The target was the bacterial medium/long-chain acyl-CoA thioesterase YigI.

Target sequence: MSLDFGAVIPFIHHLGMTLERFQDGESTLHFPVQPIHFNSHGVTHGGALMTMMDVTLATAARSANLGWGVVTIEMKTSFVRPATATAGRPLVSHGKLLHRTRSMAFVEGSVYDADGQLCAHATGTFKYVPPAEPQGGQPGRLSTD

Starting minibinder sequence: SNLSAFESELIQQLARALKVVIEDYKNEEDFEELREALTQFQENHGLNIYSQELLDQFSEKERKIVRKVLADIKAEENR

This is the structural model for those sequences.
């Protein structure tokens, strides 16, 4: 079961990512990585991790300013350990709003494997923008998808 | 420079955010947003917001606005 992201994010749904926490500048996502997401070494592709980080940070920012969307201004990801995962043991990310202003959010996040090992860390800057037309359910409620 | 990699990344992050606000700069709300961003980075990360390294991130036009905001922050600290 996933909480509702509060937006239609086709790429994230295609990748199978789910939302566990969406509250007070914090987010937690799960990514049940599949072999199609691997790089040539059989571990999670860095691009897939950056995608996970982007939505993790964006979701944390949105959780602190409900009713607003965000756009990514920049993000920097550091890869510190290969991210291995198998079915039933997803990668887990945590996002945290560090601080915000009226229109900007400064966020960080980390990805962990099923053994709790840090695999990647990111920082990011996001801009709050007017909400898009509603296309999903209510943010933070259980999804019926 | 002798800045840590972490401090250099914070300076770059802050500068890019300030540039976004400066690009559409219009009124007191924008001034206050720049002030807010600068003070939060100073308070939450211990960043030296008065450093030449931060000012070096900006064009001449952008720097004039940043200096005005920094002067305002400094004046408030001295009260």
């Amino acid at each position: 079961m996933s909480l509702d992201f509060g937006a239609v994010i086709p790429f994230i749904h295609h990748l199978g990512m789910t939302l566990e926490r969406f509250q007070d500048g914090e987010s937690t996502l799960h990514f049940p990585v599949q072999p199609i997401h691997f790089n040539s070494h059989g571990v999670t592709h860095g691009g897939a991790l950056m995608t996970m980080m982007d939505v993790t940070l964006a979701t944390a920012a949105r959780s602190a300013n409900l009713g607003w969307g965000v756009v990514t201004i920049e993000m920097k990801t550091s890869f510190v350990r290969p991210a291995t995962a198998t079915a039933g043991r997803p990668l887990v990310s945590h996002g945290k709003l560090l601080h915000r202003t009226r229109s900007m959010a400064f966020v960080e996040g980390s990805v962990y494997d099923a053994d709790g090992q840090l695999c990647a860390h990111a920082t990011g800057t996001f801009k709050y923008v007017p909400p898009a037309e509603p296309q999903g359910g209510q943010p933070g409620r259980l999804s019926t998808d | 420079s002798n800045l840590s990699a972490f401090e250099s990344e914070l300076i770059q992050q802050l500068a890019r955010a300030l540039k976004v606000v400066i690009e559409d700069y219009k009124n007191e709300e924008d001034f206050e947003e720049l002030r807010e961003a600068l003070t939060q980075f100073q308070e939450n990360h211990g960043l030296n917001i008065y450093s030449q390294e931060l000012l070096d991130q900006f064009s001449e036009k952008e720097r004039k606005i940043v200096r005005k905001v920094l002067a305002d922050i400094k004046a408030e600290e001295n009260r």

All structures described here were computed, and every effect on binding is a prediction drawn from them rather than a measurement.

In trial 1, binder His45 was changed to Leu, and the variant was predicted to bind much more weakly than the starting design, which remained the incumbent (the best design so far). His45, on helix 2, had rested against target His99. With leucine, the binder could not be placed reliably on the target, suggesting that an aliphatic side chain was a poor substitute for the polar ring.

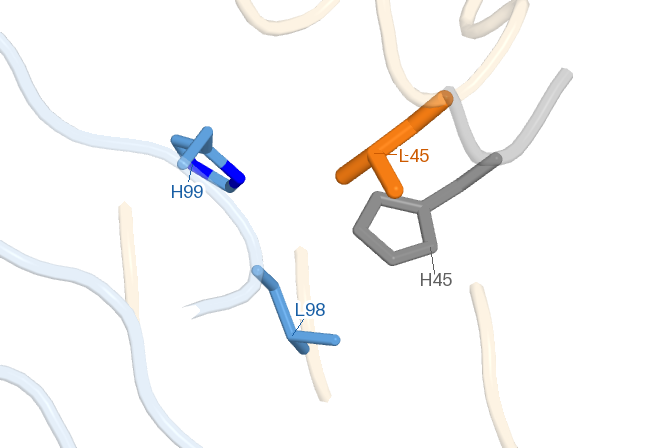
Binder His45 (gray) to Leu (orange), with target Leu98 and His99 in blue. In every panel, a dashed line is a polar contact in that particular model; the text goes by what most predictions agree on, which may be fewer bonds.

Trial 2, Gln12 to Ile on binder helix 1, was computed to be unfavorable. The glutamine had only grazed target Glu74, and the variant had no well-defined binding mode. So marginal a contact did not explain the loss, although β-branched residues such as isoleucine generally suit helices less well than glutamine.

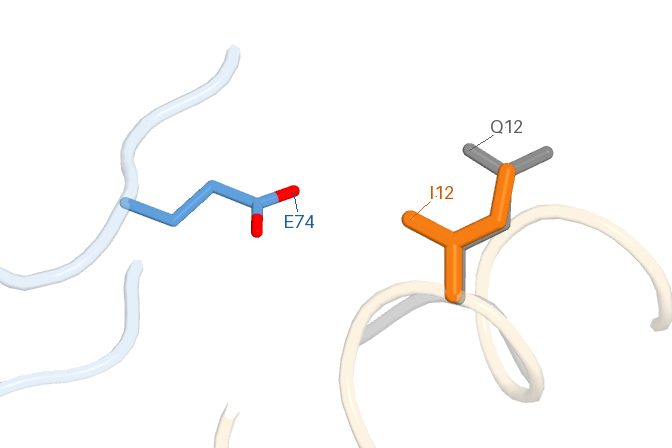
Binder Gln12 to Ile, shown with target Glu74.

Trial 3 changed Glu36 to Gln on binder helix 2 and was computed to be strongly unfavorable. Glu36 had lain against target Thr101, whereas the variant gave no dependable model of the complex. Because glutamine keeps nearly the same shape, the negative charge may have mattered, perhaps through attraction to nearby target Arg102.

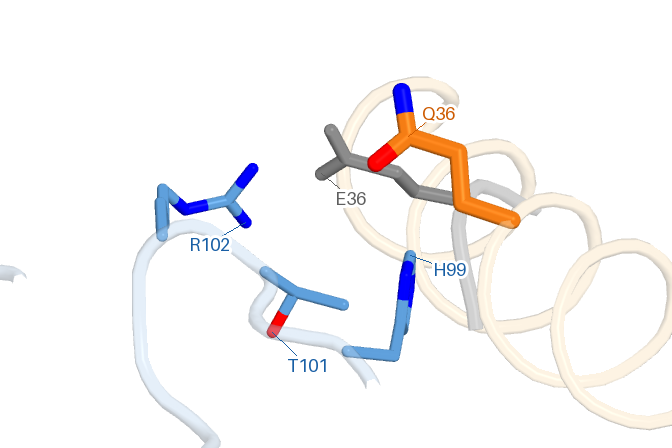
Binder Glu36 to Gln, with target His99, Thr101 and Arg102.

With Glu36 to Pro in trial 4, the binder was predicted to bind far more weakly. Its position became uncertain, so no counterpart to the contact with target Thr101 could be assigned. Proline removed the charge and, lacking a backbone amide hydrogen, may also have distorted helix 2.

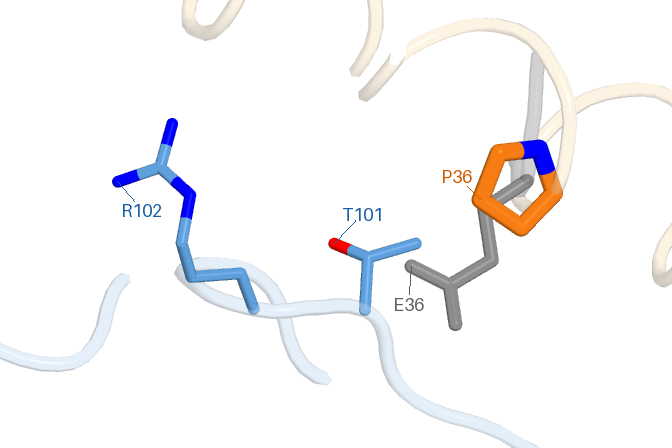
Binder Glu36 to Pro, overlaid on the incumbent's pose beside target Thr101 and Arg102.

The mutation in trial 5, Asn48 to Asp in a binder loop, was computed to be highly unfavorable. Asn48 had made no persistent contact with the target, and the variant could not be positioned with confidence. The contacts offered no explanation for this result.

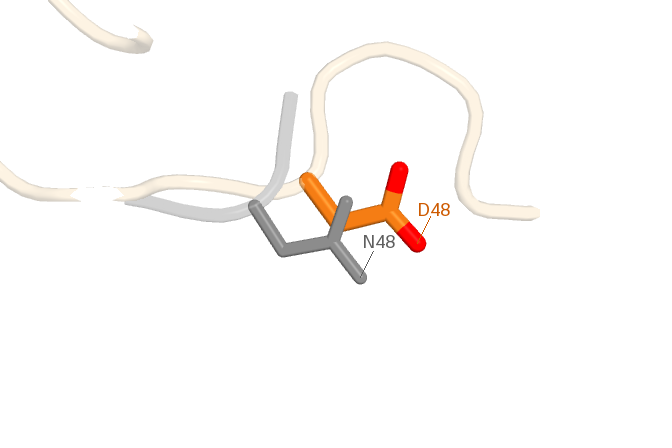
Binder Asn48 to Asp, with no target residue close enough to be drawn.

Trial 6 introduced Glu9 to Leu on binder helix 1, giving a variant predicted to bind much more weakly. Glu9 had lain along target Lys76 and formed a salt bridge with it. Leucine cannot pair with the lysine's positive charge, which plausibly explained why no reliable bound arrangement emerged.

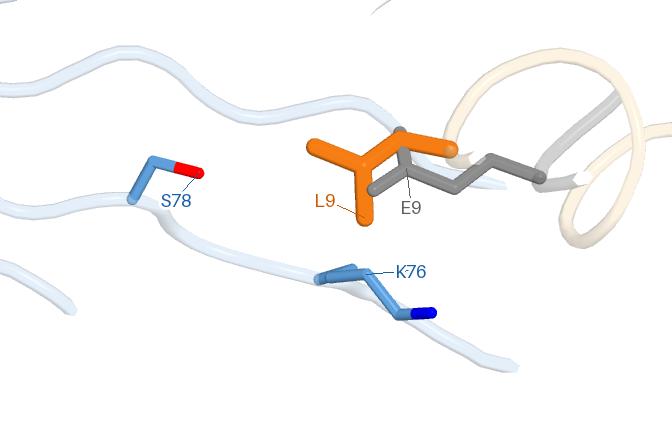
Binder Glu9 to Leu, with target Lys76 and Ser78.

Gln13 to Glu, on binder helix 1, was computed to be strongly unfavorable in trial 7. The glutamine had contacted target Phe106 and formed hydrogen bonds with target Thr125 and the backbone of target Gly124. The variant's placement was unresolved. Glutamate lacks the amide's hydrogen-bond donor, and its charge was probably costly to shield from water at this site.

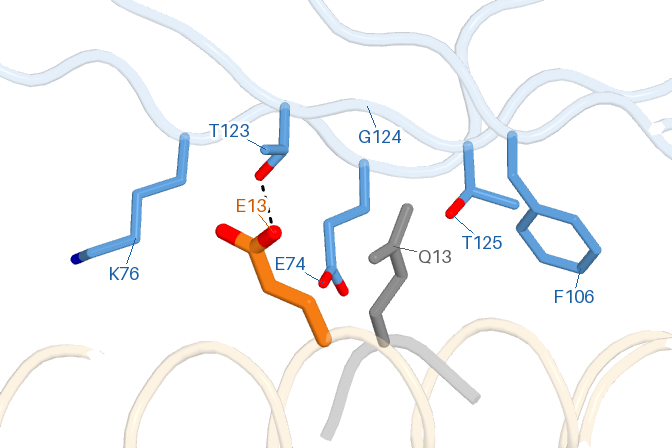
Binder Gln13 to Glu, with target residues including Phe106, Gly124 and Thr125.

In trial 8, a binder carrying Ala17 to Leu was predicted to bind far more weakly. The alanine's methyl group, on helix 1, had sat against target Phe106. No trustworthy complex was obtained with leucine, consistent with a space too tight for a larger side chain.

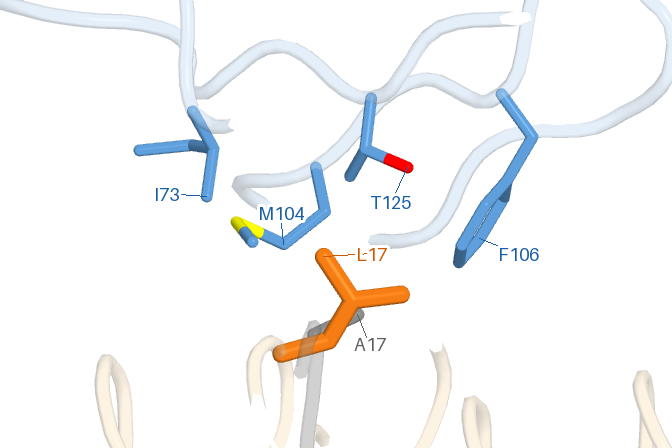
Binder Ala17 to Leu, with target Ile73, Met104, Phe106 and Thr125.

Trial 9 changed binder Glu36 to Val, which was computed to be highly unfavorable. Where glutamate had met target Thr101, the valine's contacts could not be established because the binding mode was uncertain. Glutamine, proline and valine differ widely in shape but all lack the carboxylate, making its loss the simplest common explanation.

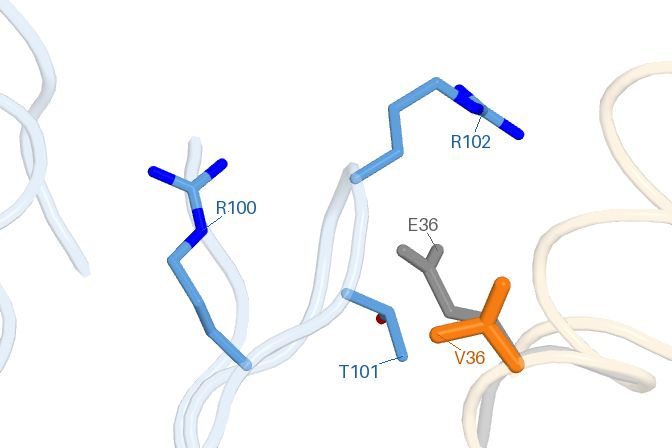
Binder Glu36 to Val, overlaid on the incumbent's pose beside target Arg100, Thr101 and Arg102.

In trial 10, Ala37 to Ile on binder helix 2 gave a variant predicted to bind much more tightly, and it became the incumbent. Alanine had scarcely reached target Thr101, whereas isoleucine settled against it. The larger nonpolar side chain probably filled vacant space beside the threonine, near target Met104 and Phe106. Elsewhere, binder Asp24 gained a salt bridge to target Lys127, and binder Gln13 lost its contact with target Phe106.

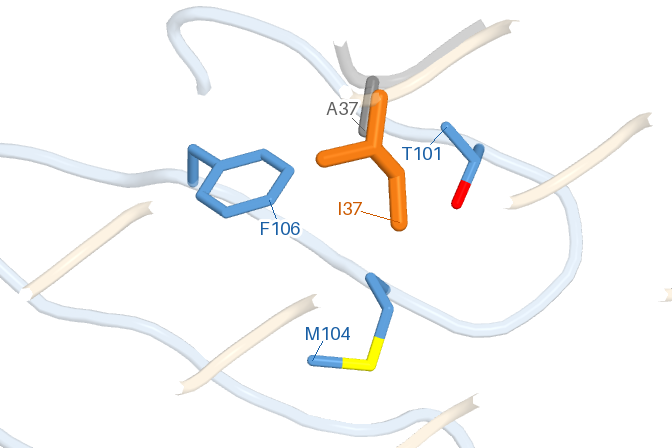
Binder Ala37 to Ile, with target Thr101, Met104 and Phe106.

Trial 11 added Glu33 to Gln on helix 2 of the Ile37 binder and was computed to be strongly unfavorable. Glu33 had nestled against the target loop from Thr101 to Ser103, forming a salt bridge with Arg102 and hydrogen bonds with Thr101 and Ser103, including the serine's backbone. The variant could not be placed reliably, suggesting that a neutral amide could not stand in for the carboxylate at this loop.

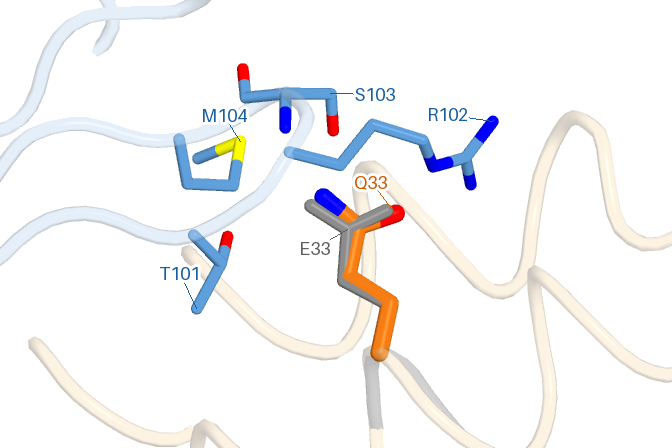
Binder Glu33 to Gln, overlaid on the incumbent's pose beside target Thr101, Arg102, Ser103 and Met104.

After Phe41 to Leu in trial 12, the binder was predicted to bind much more weakly. The phenylalanine, on helix 2, had leaned against target Phe106, but leucine kept no consistent contact with the target. Hydrophobicity alone appeared insufficient without the reach and broad face of the aromatic ring.

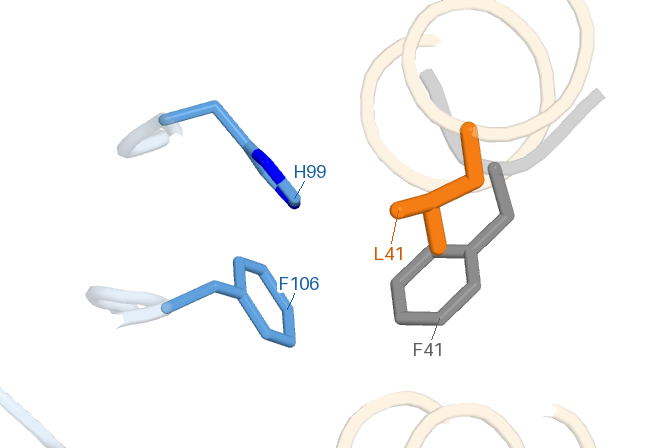
Binder Phe41 to Leu, with target His99 and Phe106.

Trial 13, binder Ala17 to Ser, was computed to be unfavorable. Serine still touched target Phe106, but binder Arg16 lost its packing against target Ile73 and Glu74, as did binder Ile37 against target Thr101. A new hydrogen bond from binder Glu36 to target His99 evidently did not compensate. Together with the leucine variant, this suggested that position 17 needed to be both small and nonpolar.

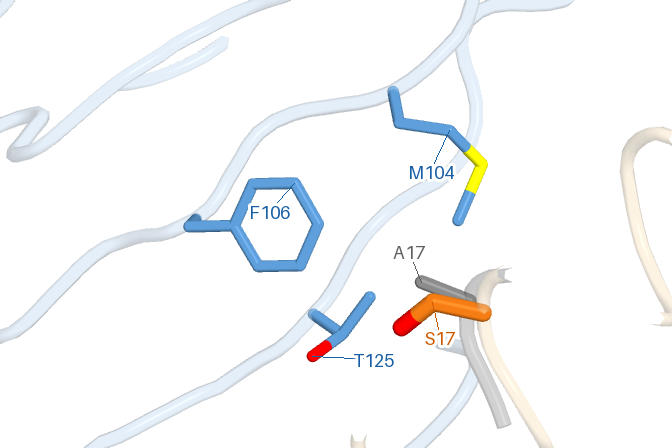
Binder Ala17 to Ser, with target Met104, Phe106 and Thr125.

In trial 14, Phe6 to Arg on binder helix 1 was computed to be favorable, and it joined Ile37 in the incumbent. Neither side chain made a lasting contact with the target, although binder His45 gained a hydrogen bond to target His99. Direct contacts therefore did not explain the gain. One possibility was that a charged residue suited this position away from the interface better than a hydrophobic ring.

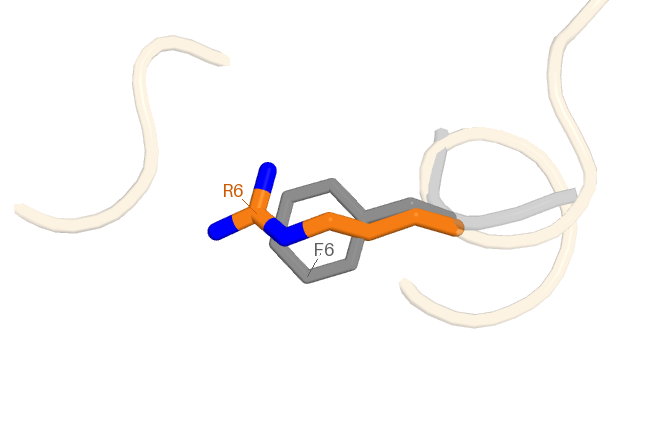
Binder Phe6 to Arg, with no target residue near enough to be shown.

Trial 15 changed binder His45 to Tyr, and the variant was predicted to bind more tightly. Histidine had formed a hydrogen bond with target His99; tyrosine both bonded to that residue and packed against it, while binder Asn44 lost its own packing there. The larger ring with its hydroxyl probably combined polar and surface contact more effectively. The incumbent now carried Arg6, Ile37 and Tyr45.

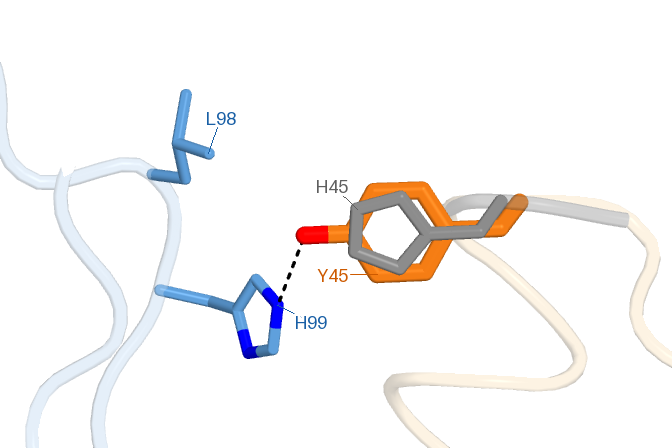
Binder His45 to Tyr, with target Leu98 and His99.

Binder Glu33 to Asp, in trial 16, left predicted binding essentially unchanged and was not carried forward. Aspartate retained hydrogen bonds to target Thr101 and Ser103 and the salt bridge to target Arg102, but gave up the close packing and the backbone hydrogen bond. Binder Ile37 gained contact with target Met104, while binder Glu29 lost its salt bridge to target Arg102. Set beside the glutamine result, this implied that charge mattered more than length at position 33.

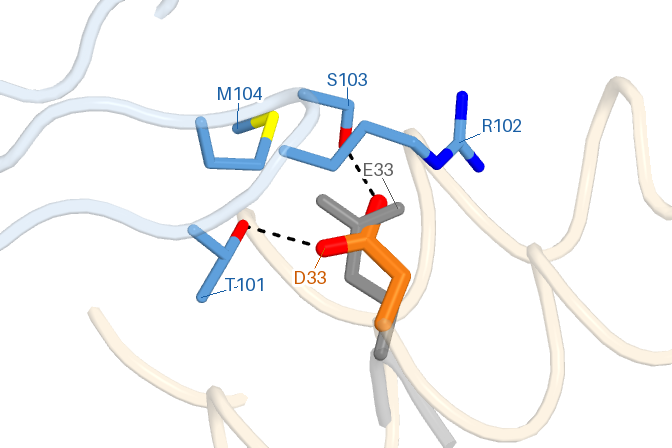
Binder Glu33 to Asp, with target Thr101, Arg102, Ser103 and Met104.

In trial 17, Gln40 to Leu on binder helix 2 was computed to be unfavorable. Leucine stayed against target His99 but could not reproduce the glutamine's hydrogen bonds to that residue and to the backbone of target Arg100. Binder Phe41 and Tyr45 also lost their contacts with target His99, which binder Asn44 engaged instead. The amide may thus have helped to organize the side chains around this histidine.

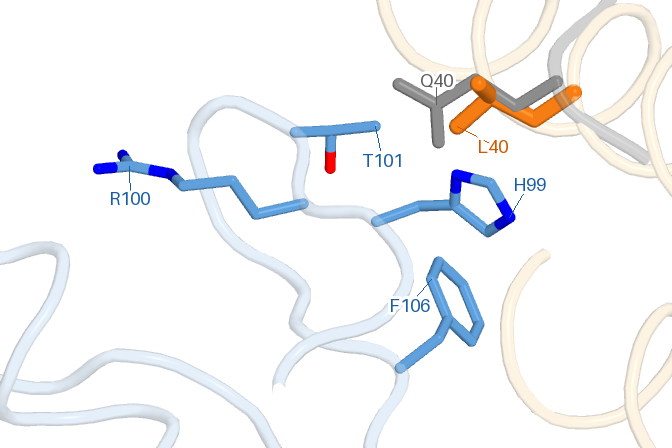
Binder Gln40 to Leu, with target His99, Arg100, Thr101 and Phe106.

The binder with Tyr45 to Ile, in trial 18, was predicted to bind far more weakly. Tyrosine's hydrogen bond and packing with target His99 gave way to a glancing contact. Binder Arg16 gained a salt bridge to target Glu74 but lost contact with target Ile73, and the salt bridges from binder Asp24 and Glu29 to target Lys127 and Arg102, respectively, disappeared. Both aliphatic residues tried at position 45 had fared poorly, pointing to a preference for a ring capable of hydrogen bonding.

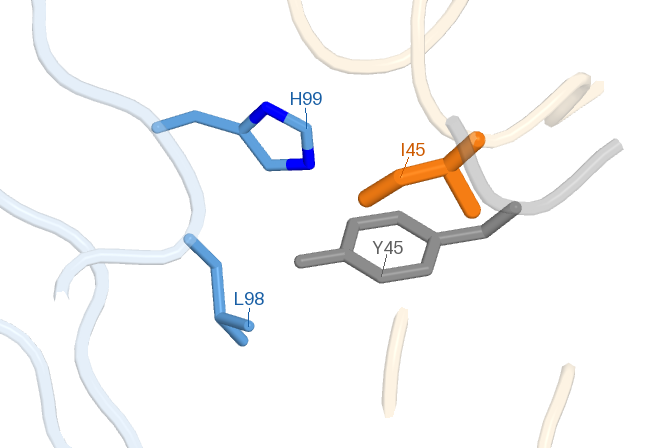
Binder Tyr45 to Ile, with target Leu98 and His99.

Trial 19 changed binder Gln40 to Asp and was computed to be unfavorable. Aspartate kept the hydrogen bond and packing with target His99 and added contact with target Thr101, but it lacked the bond to the backbone of target Arg100. Leucine had lost the same bond, suggesting that glutamine's combination of length and amide chemistry was needed to make it.

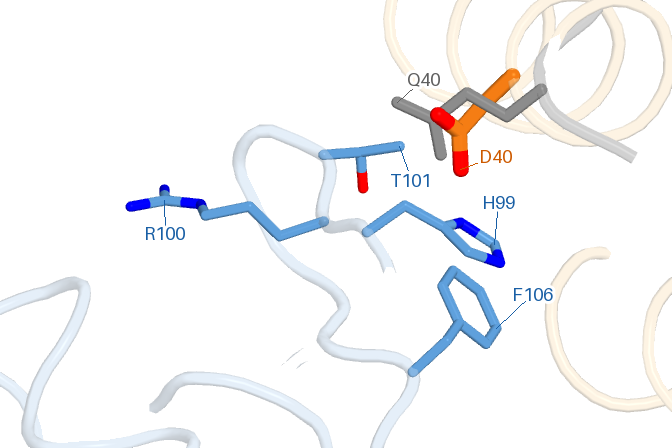
Binder Gln40 to Asp, with target His99, Arg100, Thr101 and Phe106.

The best design overall was the incumbent from trial 15, which combined Phe6 to Arg, Ala37 to Ile and His45 to Tyr. It was predicted to bind much more tightly than the starting design, and its interface was modeled with confidence.

Final minibinder sequence: SNLSARESELIQQLARALKVVIEDYKNEEDFEELREILTQFQENYGLNIYSQELLDQFSEKERKIVRKVLADIKAEENR

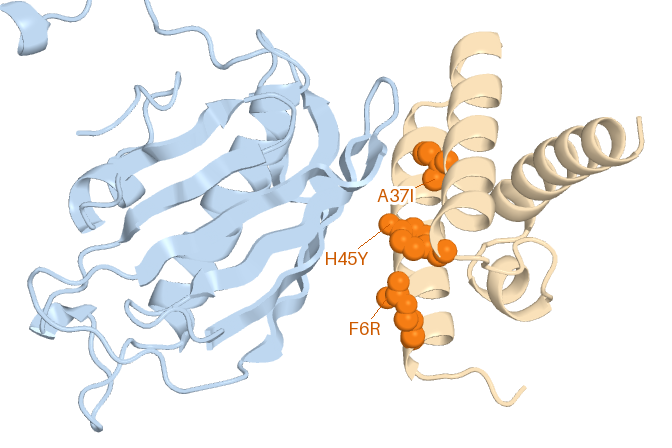
The whole final complex, with the target in pale blue, the binder in pale orange and the mutated side chains Arg6, Ile37 and Tyr45 as orange spheres.

Taken together, the predictions favored a binder whose first two helices presented closely fitted nonpolar side chains to the target's strands and adjoining loop. These were a small Ala17 and an aromatic Phe41 against target Phe106, and the bulk of Ile37 against target Thr101. Binder Val20, which was not varied, contacted target Ile73, Met104 and Lys127. Among polar residues, the models preferred binder Gln13 at target Thr125, Gln40 at target His99 and the Arg100 backbone, and a hydrogen-bonding ring at position 45 beside target His99, with tyrosine the best of those tried.

The predictions also favored acidic binder residues near the target's positive charges: Glu9 at target Lys76, glutamate or aspartate at position 33 for target Arg102, and Glu36 beside the same loop. Binder Asp24, Glu29 and Asp30 supplied further salt bridges whose importance was untested, while binder Arg6, Gln12 and Asn48 were preferred for reasons the contacts did not reveal. The changes to avoid, according to the models, were removing the charge at binder position 9, 33 or 36, adding one at 13, making 17 bulky or polar, replacing the amide at 40, and exchanging the ring at 41 or 45 for an aliphatic side chain.